# Nanobody design against a DUF3969 family protein

The target was a DUF3969 family protein from Pseudomonadota.

Target sequence: MTRLNYSISDKQTSKFISLLTLGVLTALDKNLISIDEAEGFVFKPYLAKFLEQIDSDEKLIEIINLGCELEDVECLIPEQLQASIEELIQKTITVISQNEDFDRLIDKEINIVDD

Starting nanobody, numbered sequentially along the chain: QVQLVESGGGLVQAGGSLRLSCAASGFRSFLLRVAWFRRAPGKEREFVAYIYGSGGSTEYTDSVKGRFTISRDHAKNTVSLQMNSLRPEDTAVYYCAKSIGFPTVPYIYWGQGTRVTVSA

Backbone model:
Amino acid sequence: MTRLNYSISDKQTSKFISLLTLGVLTALDKNLISIDEAEGFVFKPYLAKFLEQIDSDEKLIEIINLGCELEDVECLIPEQLQASIEELIQKTITVISQNEDFDRLIDKEINIVDD
Amino acid sequence: QVQLVESGGGLVQAGGSLRLSCAASGFRSFLLRVAWFRRAPGKEREFVAYIYGSGGSTEYTDSVKGRFTISRDHAKNTVSLQMNSLRPEDTAVYYCAKSIGFPTVPYIYWGQGTRVTVSA
């Protein structure tokens, strides 16, 4: 099995995850993926815990935790799901706009690996 | 349907302890924001304790700090309230409540309550 690896330093992790999160939220907003799929990408309690361990941006950690709650919104108050996704999009945009520039990745930081 | 069910209430003498539990049915296993409230006879419902976020941050009303502990049981996917050094003024129906963390979508879903009576 071939795998794609990205090697992201702890200093760049916040912006990397923020960009991924915005992409996932946009896909949710456009009904291109489900909440279950989004949980497979970024809305994982493990990811929130990891971000805390590397002292990542507290606003990003909050966004990941709120993303894990989207299933509860869908279950309990589904009529508010769209507004919740839009709120997360705006919060994520704000985090990205306030982060420092993302250093370019070099070829060795983007790898194809065989299992 | 979706339900929150409290248990563990009862009669106890002042100075004693009780442990309340809140279980969800119809939810998946992730109760990320759960609070306890209580209503004493003839009074309004008041906040008691709150657990939230993946790290399990907690908040308490002043009158219970140091005596009550809210916690999560990951194996049973339940939230518990350990109540120590109970006083007669803790007598109330205790409710667990699920909240949603989105400020633009405030929401609280309530359980049916469990009665706690603390005798002098």

All structures and outcomes here come from computational predictions of the binding interface, and none was measured.

Trial 1. Y107L/I108L changed two residues in the binder's CDR3 loop: Tyr107 lay against target Leu76 and Ile77, while Ile108 had no steady contact. The variant's predicted engagement with the target remained about level, so the starting sequence stayed the working design. Leu107 still reached Ile77 but not Leu76, suggesting that a smaller hydrophobic side chain could serve here.

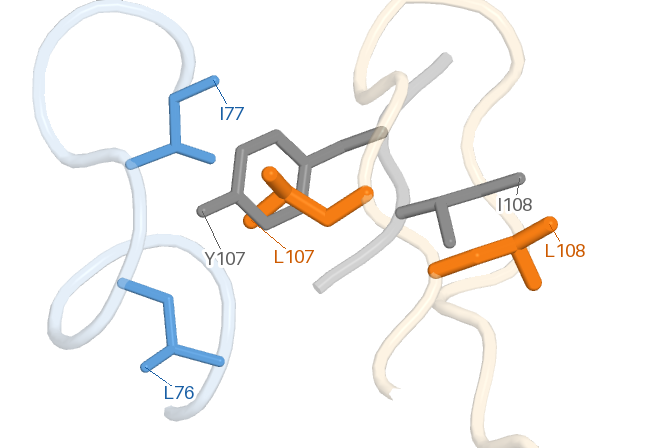
Y107L/I108L, with old side chains in gray, new ones in orange, and target Leu76 and Ile77 in blue. Dashes in these pictures mark polar contacts in a single prediction; only those that persist from model to model count as bonds in the text.

Trial 2. R28H/F102Q replaced CDR1's Arg28, salt-bridged to target Asp36 and Glu71, and CDR3's Phe102, which rested on a target patch including Leu66, Leu70, Val73 and Leu88. The bottom line was improved predicted binding, and this became the working design. His28 hydrogen-bonded to target Glu71 and, through its backbone, Asp72, while Gln102 lay against target Ala83, Ser84 and Glu87. Binder Ser29 gained bonds to target Cys68 and Asp72. Better seating of CDR1 may have outweighed the lost hydrophobic packing, though neither replacement was tested alone.

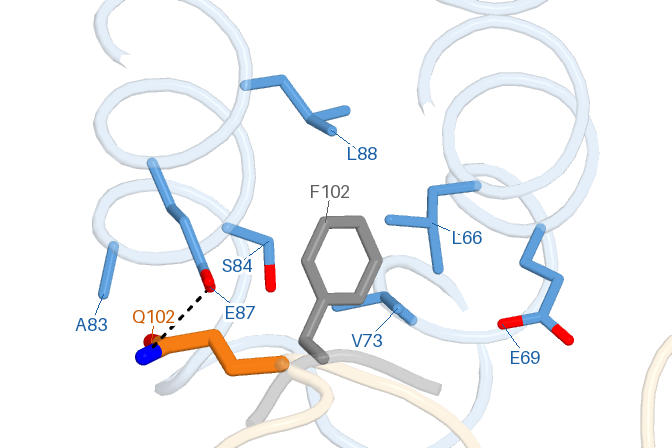
F102Q with target residues including Leu66, Val73, Ala83, Ser84 and Glu87.

Trial 3. S29N/R33H altered binder Ser29, bonded to target Asp72 and the Cys68 backbone, and binder Arg33, salt-bridged to target Glu69. Under this pair, predicted affinity went up, and both were carried forward. Asn29 preserved serine's bonds. His33 hydrogen-bonded to target Glu62 and Glu69 and also nestled against Asn65 and Leu66. The compact, polar ring may have fitted this helix better than arginine, although Asn29 could have contributed.

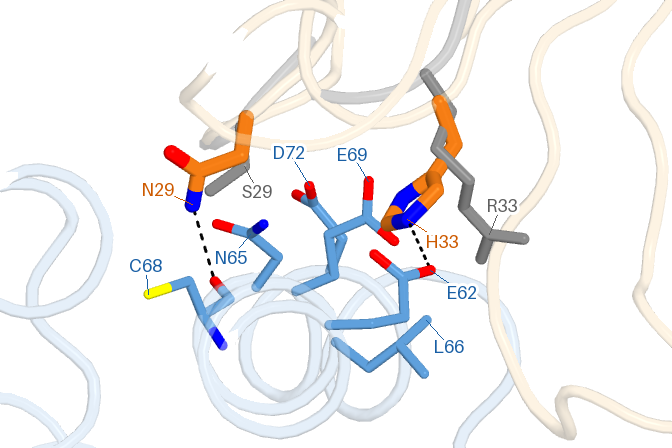
S29N/R33H beside target Glu62, Asn65, Leu66, Cys68, Glu69 and Asp72.

Trial 4. G26K/S99D put charges at binder Gly26, which grazed target Asp72 and Leu76, and binder Ser99, which grazed target Glu69. The model said the pair greatly weakened the interface, and it was dropped. No reliable pose emerged, so contacts could not explain the loss. Repulsion between Asp99 and Glu69, or the loss of glycine's flexibility, were possibilities.

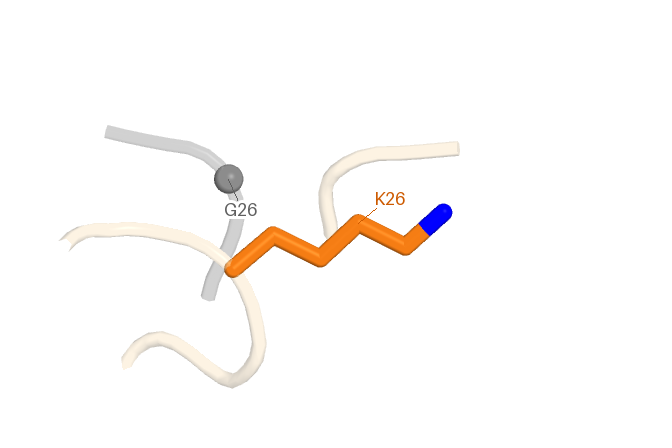
G26K laid onto the earlier design's pose, with no target residue near enough to draw.

Trial 5. H28R/N29S restored two starting residues. Binder His28 had bonded to and packed against target Glu71 and Asp72, and binder Asn29 had bonded to target Cys68 and Asp72. With both reverted, binding was expected to fall far below that of the working design, which was retained. Arg28 formed a salt bridge with Glu71 but lacked histidine's side-chain bond to Asp72. Ser29 let go of Cys68, and binder His33 lost its bond to target Glu69. The salt bridge apparently could not make up for the disturbed network.

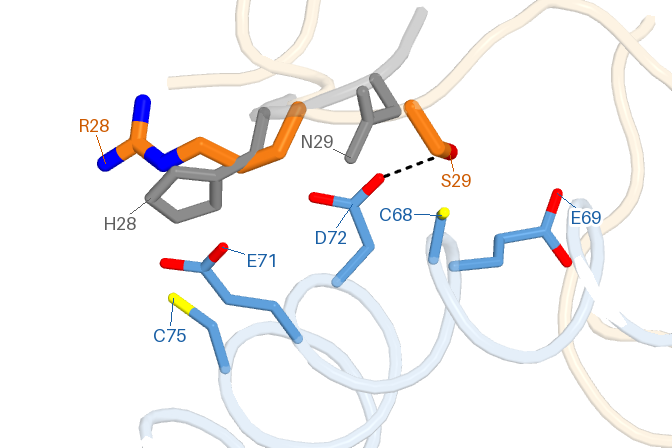
H28R/N29S near target Cys68, Glu69, Glu71 and Asp72.

Trial 6. Y52F/Y107F removed the hydroxyls from binder Tyr52, just within reach of target Glu62, and binder Tyr107, resting on target Ile77. My read of the prediction was a large loss in affinity, and neither was kept. Neither phenylalanine held a steady contact, and binder His33 and Ser54 lost their bonds to target Glu62 and Glu52, respectively. One or both hydroxyls may have helped position the loops indirectly.

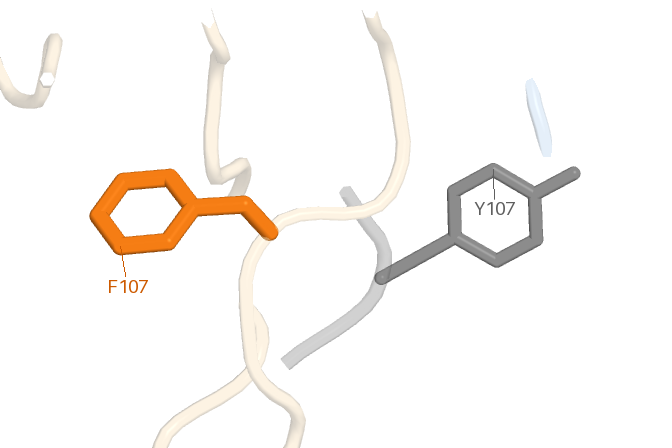
Y107F, with the old binder laid onto the new pose and no target residue within drawing range.

Trial 7. F27V/Y107F changed binder Phe27, which lay across target Asp72 and Leu76, and binder Tyr107, the partner of target Ile77. Modelled engagement faded sharply, and the working design stood. The binder shifted, Val27 met target Glu71, Phe107 had no steady partner, and the backbones of binder His28 and Asn29 released Asp72. The Phe27 ring may have held CDR1 in register, but Y107F had also featured in the previous loss.

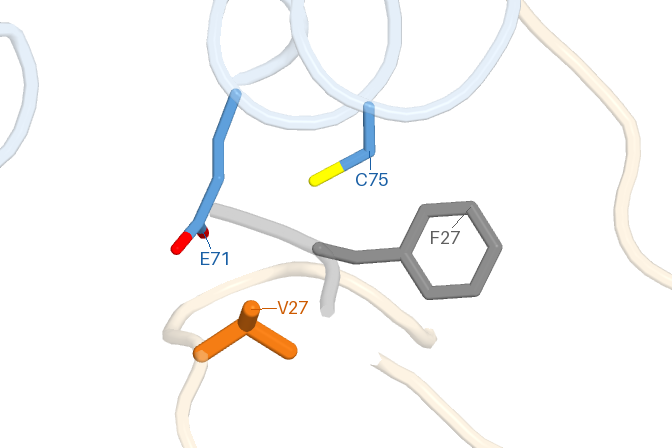
F27V near target Glu71 and Cys75, with the old binder laid onto the new pose.

Trial 8. S54I/Y107N replaced CDR2's Ser54, hydrogen-bonded to target Glu52 and Asn65, and binder Tyr107, which covered target Ile77. The upshot was much poorer predicted binding, and the pair was set aside. The variant could not be placed with confidence. Isoleucine cannot make serine's side-chain bond and asparagine offers little hydrophobic surface, so either could have been responsible.

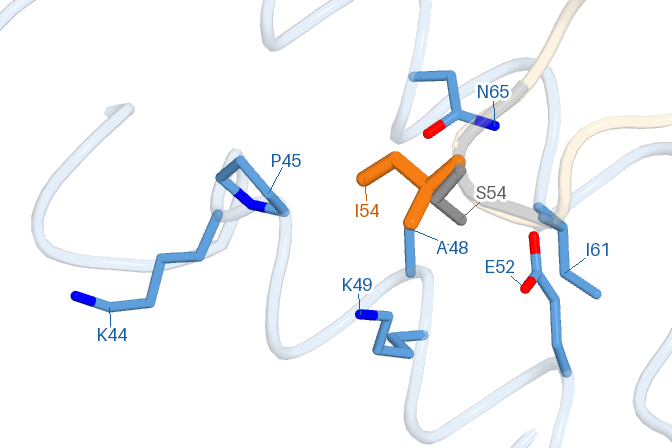
S54I laid onto the earlier design's pose, near target Ala48, Lys49, Glu52, Ile61 and Asn65.

Trial 9. F27K/G53L exchanged binder Phe27, against target Asp72 and Leu76, and binder Gly53, which skimmed target Glu52, Glu62 and Asn65. Under these replacements, computed affinity went down steeply, and neither was adopted. Lys27 paired with target Glu71 in a shifted pose, Leu53 found no steady contact, and binder His28 lost its packing and backbone bond with Asp72. The new charge pair may have drawn CDR1 out of place, or leucine may have distorted CDR2.

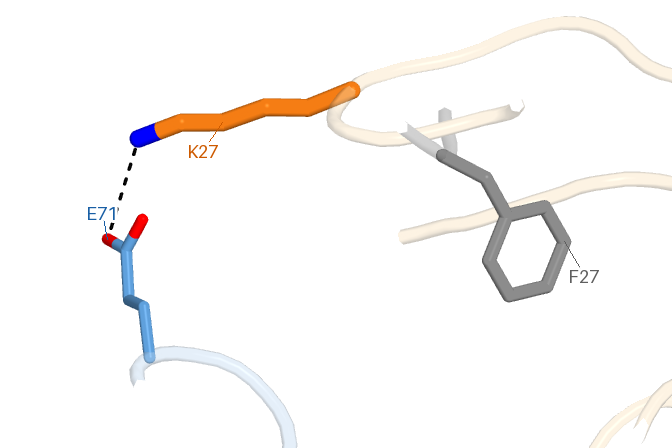
F27K and target Glu71, with the old binder laid onto the new pose.

Trial 10. S99L/P103T/V105N changed the binder's CDR3, where Pro103 sat against target Leu66, Glu87 and Lys91. Binder Ser99 and Val105 only brushed target Glu69 and Gln80, respectively. The model indicated a stronger interface, and all three entered the working design. Thr103 kept the packing with Leu66 and Lys91 and added hydrogen bonds to Glu87 and Lys91, while Leu99 and Asn105 stayed peripheral. Threonine's pairing of a methyl and a hydroxyl plausibly suited this mixed surface, though its effect was not isolated.

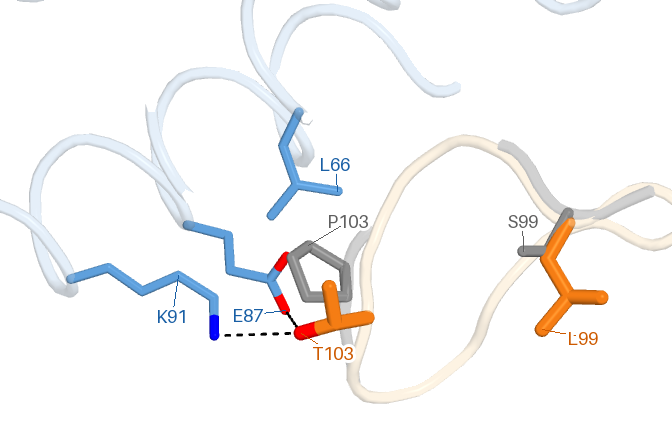
S99L/P103T with target Leu66, Glu87 and Lys91.

Trial 11. H28R/N29S/Q102F reverted binder His28 and Asn29, which together held target Cys68, Glu71 and Asp72, and binder Gln102, beside target Ala83 and Glu87. Binding was expected to decrease greatly relative to the working design, which stayed in place. Phe102 reached target Leu66 and Leu88, but Arg28 lacked the side-chain bond to Asp72, and binder Thr103 lost its side-chain bond to Glu87. Added hydrophobic contact seemed a poor trade for these polar links.

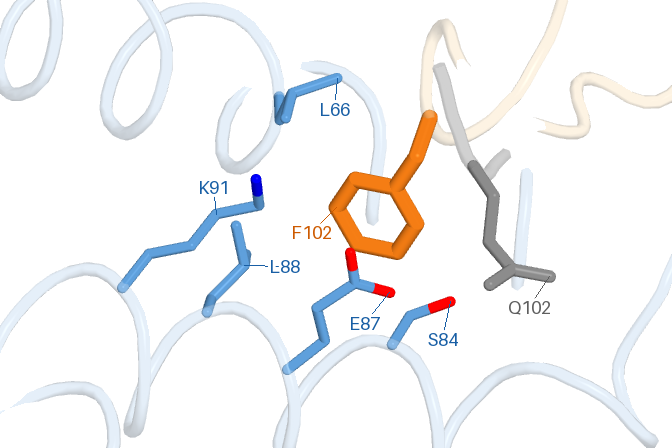
Q102F near target Leu66, Ser84, Glu87 and Leu88, with the old binder laid onto the new pose.

Trial 12. H28R/Y107L replaced binder His28, bonded to target Glu71 and Asp72, and binder Tyr107, against target Ile77. I read the prediction as a large loss in affinity, and the variant went no further. Leu107 still touched Ile77. Arg28 made a salt bridge to Glu71 but held Asp72 only through its backbone. Since Y107L had been tolerated in trial 1, albeit in a different background, losing histidine was the likelier cause.

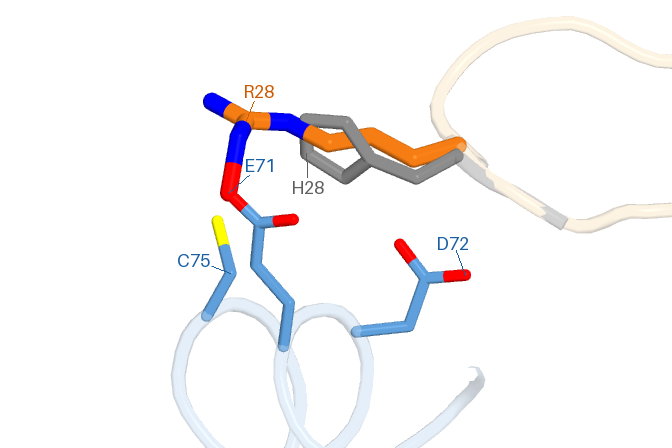
H28R beside target Glu71, Asp72 and Cys75.

Trial 13. N29S/S54G/Q102F altered binder Asn29 (bonded to target Cys68 and Asp72), Ser54 (bonded to target Glu52 and Asn65) and Gln102 (against target Ala83 and Glu87). Predicted engagement faded markedly, leaving the working design unchanged. Ser29 kept asparagine's bonds and Phe102 reached target Leu66 and Leu88, but Gly54 made only a backbone bond to Asn65. Binder His28 and His33 also lost bonds to target Asp72 and Glu62, respectively, suggesting that the loosening extended across CDR1 and CDR2.

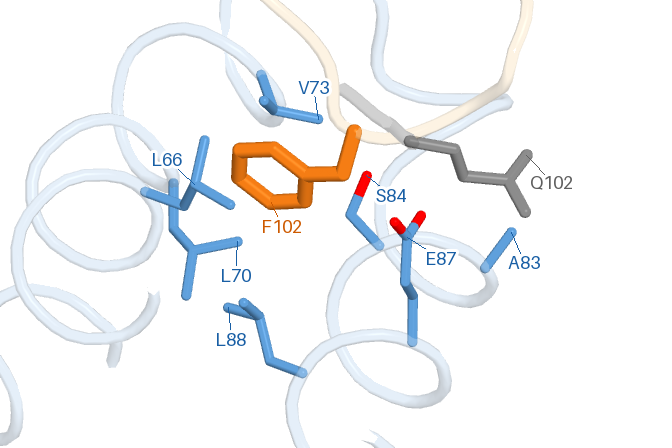
Q102F among target residues including Leu66, Ala83, Ser84, Glu87 and Leu88.

Trial 14. F27V/N29D/N105D replaced binder Phe27 (against target Asp72 and Leu76), Asn29 (bonded to target Cys68 and Asp72) and Asn105 (at the edge of target Gln80). The bottom line was far poorer predicted binding, and none was retained. No dependable pose was available to explain it. The aspartates may have been repelled by the acidic target surface, compounding removal of the aromatic ring.

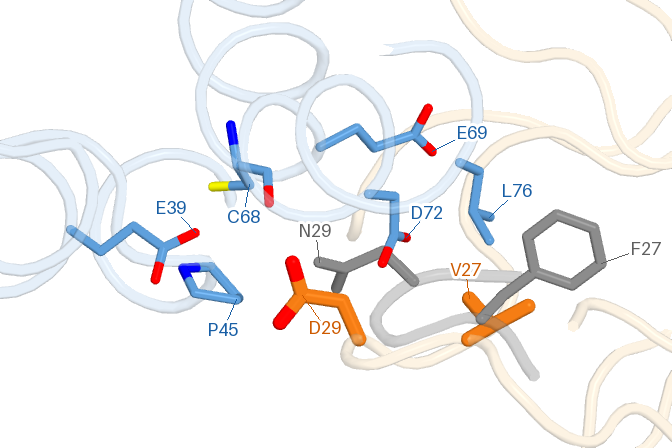
F27V/N29D with target residues including Cys68, Glu69, Asp72 and Leu76.

Trial 15. F27R/T103M changed binder Phe27, lying on target Asp72 and Leu76, and binder Thr103, which engaged target Leu66, Glu87 and Lys91. Under this pair, modelled affinity dropped a long way, and it was discarded. The pose moved as Arg27 paired with target Glu71 and binder His28 lost its bonds to Glu71 and Asp72. Met103 retained only a backbone bond to Glu87. The shift echoed trials 7 and 9, supporting a positioning role for Phe27, though losing threonine's hydroxyl probably mattered too.

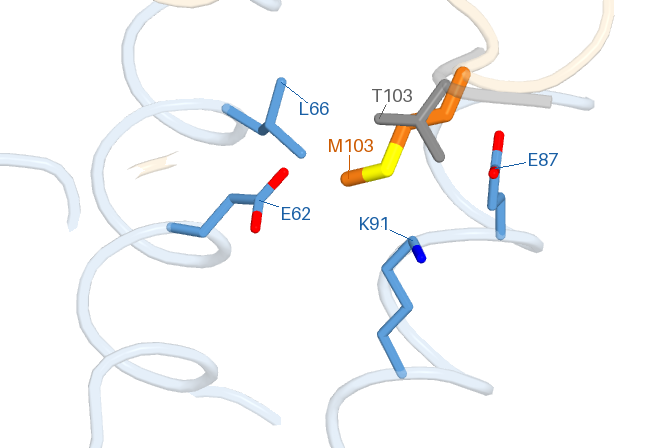
T103M near target Glu62, Leu66, Glu87 and Lys91.

Trial 16. Q102F/T103E replaced neighbouring binder residues: Gln102, against target Ala83 and Glu87, and Thr103, bonded to target Glu87 and Lys91. The model reported a much weaker interface, so the working design was kept. Phe102 lay along target Gln80, Ala83, Ser84 and Glu87. Glu103 gained a salt bridge with Lys91 but sat close to target Glu62 and Glu87, and binder Thr104 lost its bonds to Glu87. Repulsion between the acids likely outweighed the attraction to lysine.

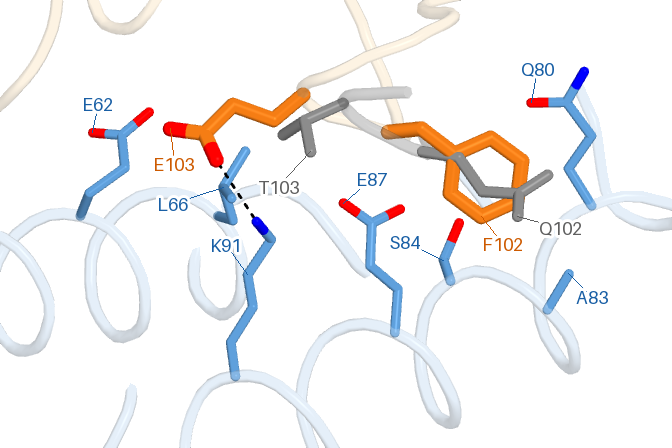
Q102F/T103E with target residues including Glu62, Gln80, Glu87 and Lys91.

Trial 17. H28R/N29S was repeated with the revised CDR3, again replacing the binder residues that held target Cys68, Glu71 and Asp72. Binding was expected to decrease relative to the working design, though less severely than in trial 5, and the pair was not kept. Ser29 preserved asparagine's bonds this time, while Arg28, salt-bridged to Glu71, lost the packing and side-chain bond with Asp72. That again pointed toward position 28.

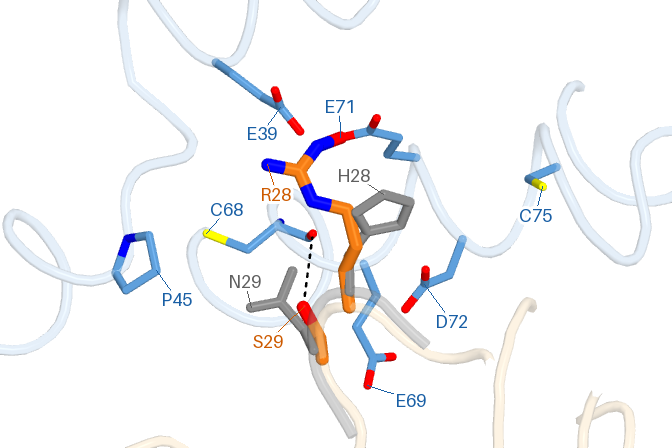
H28R/N29S with target residues including Cys68, Glu69, Glu71 and Asp72.

The best design overall carried R28H/S29N/R33H/S99L/F102Q/P103T/V105N, accumulated in trials 2, 3 and 10. It was predicted to bind far better than the starting nanobody, with a confidently modelled interface.

Final sequence: QVQLVESGGGLVQAGGSLRLSCAASGFHNFLLHVAWFRRAPGKEREFVAYIYGSGGSTEYTDSVKGRFTISRDHAKNTVSLQMNSLRPEDTAVYYCAKLIGQTTNPYIYWGQGTRVTVSA

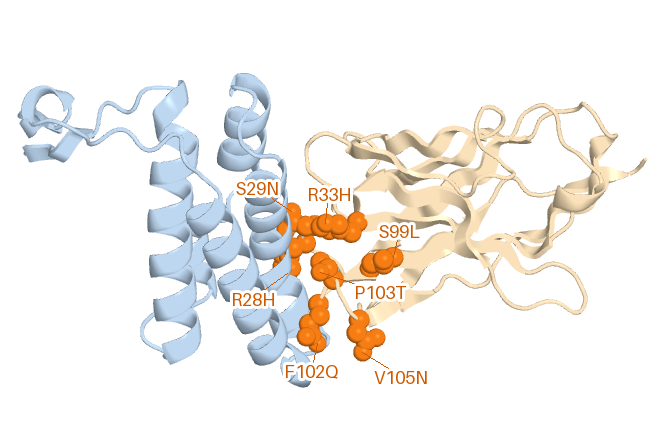
The whole final complex, with the target in pale blue, the binder in pale orange, and side chains that differ from the start as orange spheres.

The predictions favored compact hydrogen-bonding side chains along the target's acidic helices. In CDR1, these were His28 against target Glu71 and Asp72, Asn29 against target Cys68 and Asp72, and His33 between target Glu62 and Glu69. The case for Asn29 was less certain, since serine often made the same bonds. Small hydroxyl-bearing residues suited the other loops, with binder Ser54 at target Glu52 and Asn65, binder Thr103 at target Glu87 and Lys91, and binder Thr104 also at Glu87. Glutamine was preferred at binder position 102. Target Leu76 and Ile77 took hydrophobic cover from binder Val2, Phe27, Ile100, Tyr107 and Tyr109.

Because replacements always came in groups, these individual preferences remained inferences. On the binder, the predictions disfavored variants that made position 27 small or positively charged, restored Arg28 or Phe102, stripped hydroxyls from positions 52, 54, 103 or 107, or added acids near the target's own. Overall, they favored keeping Phe27 and the hydrogen bonds around target Asp72 and Glu87 over gaining another salt bridge.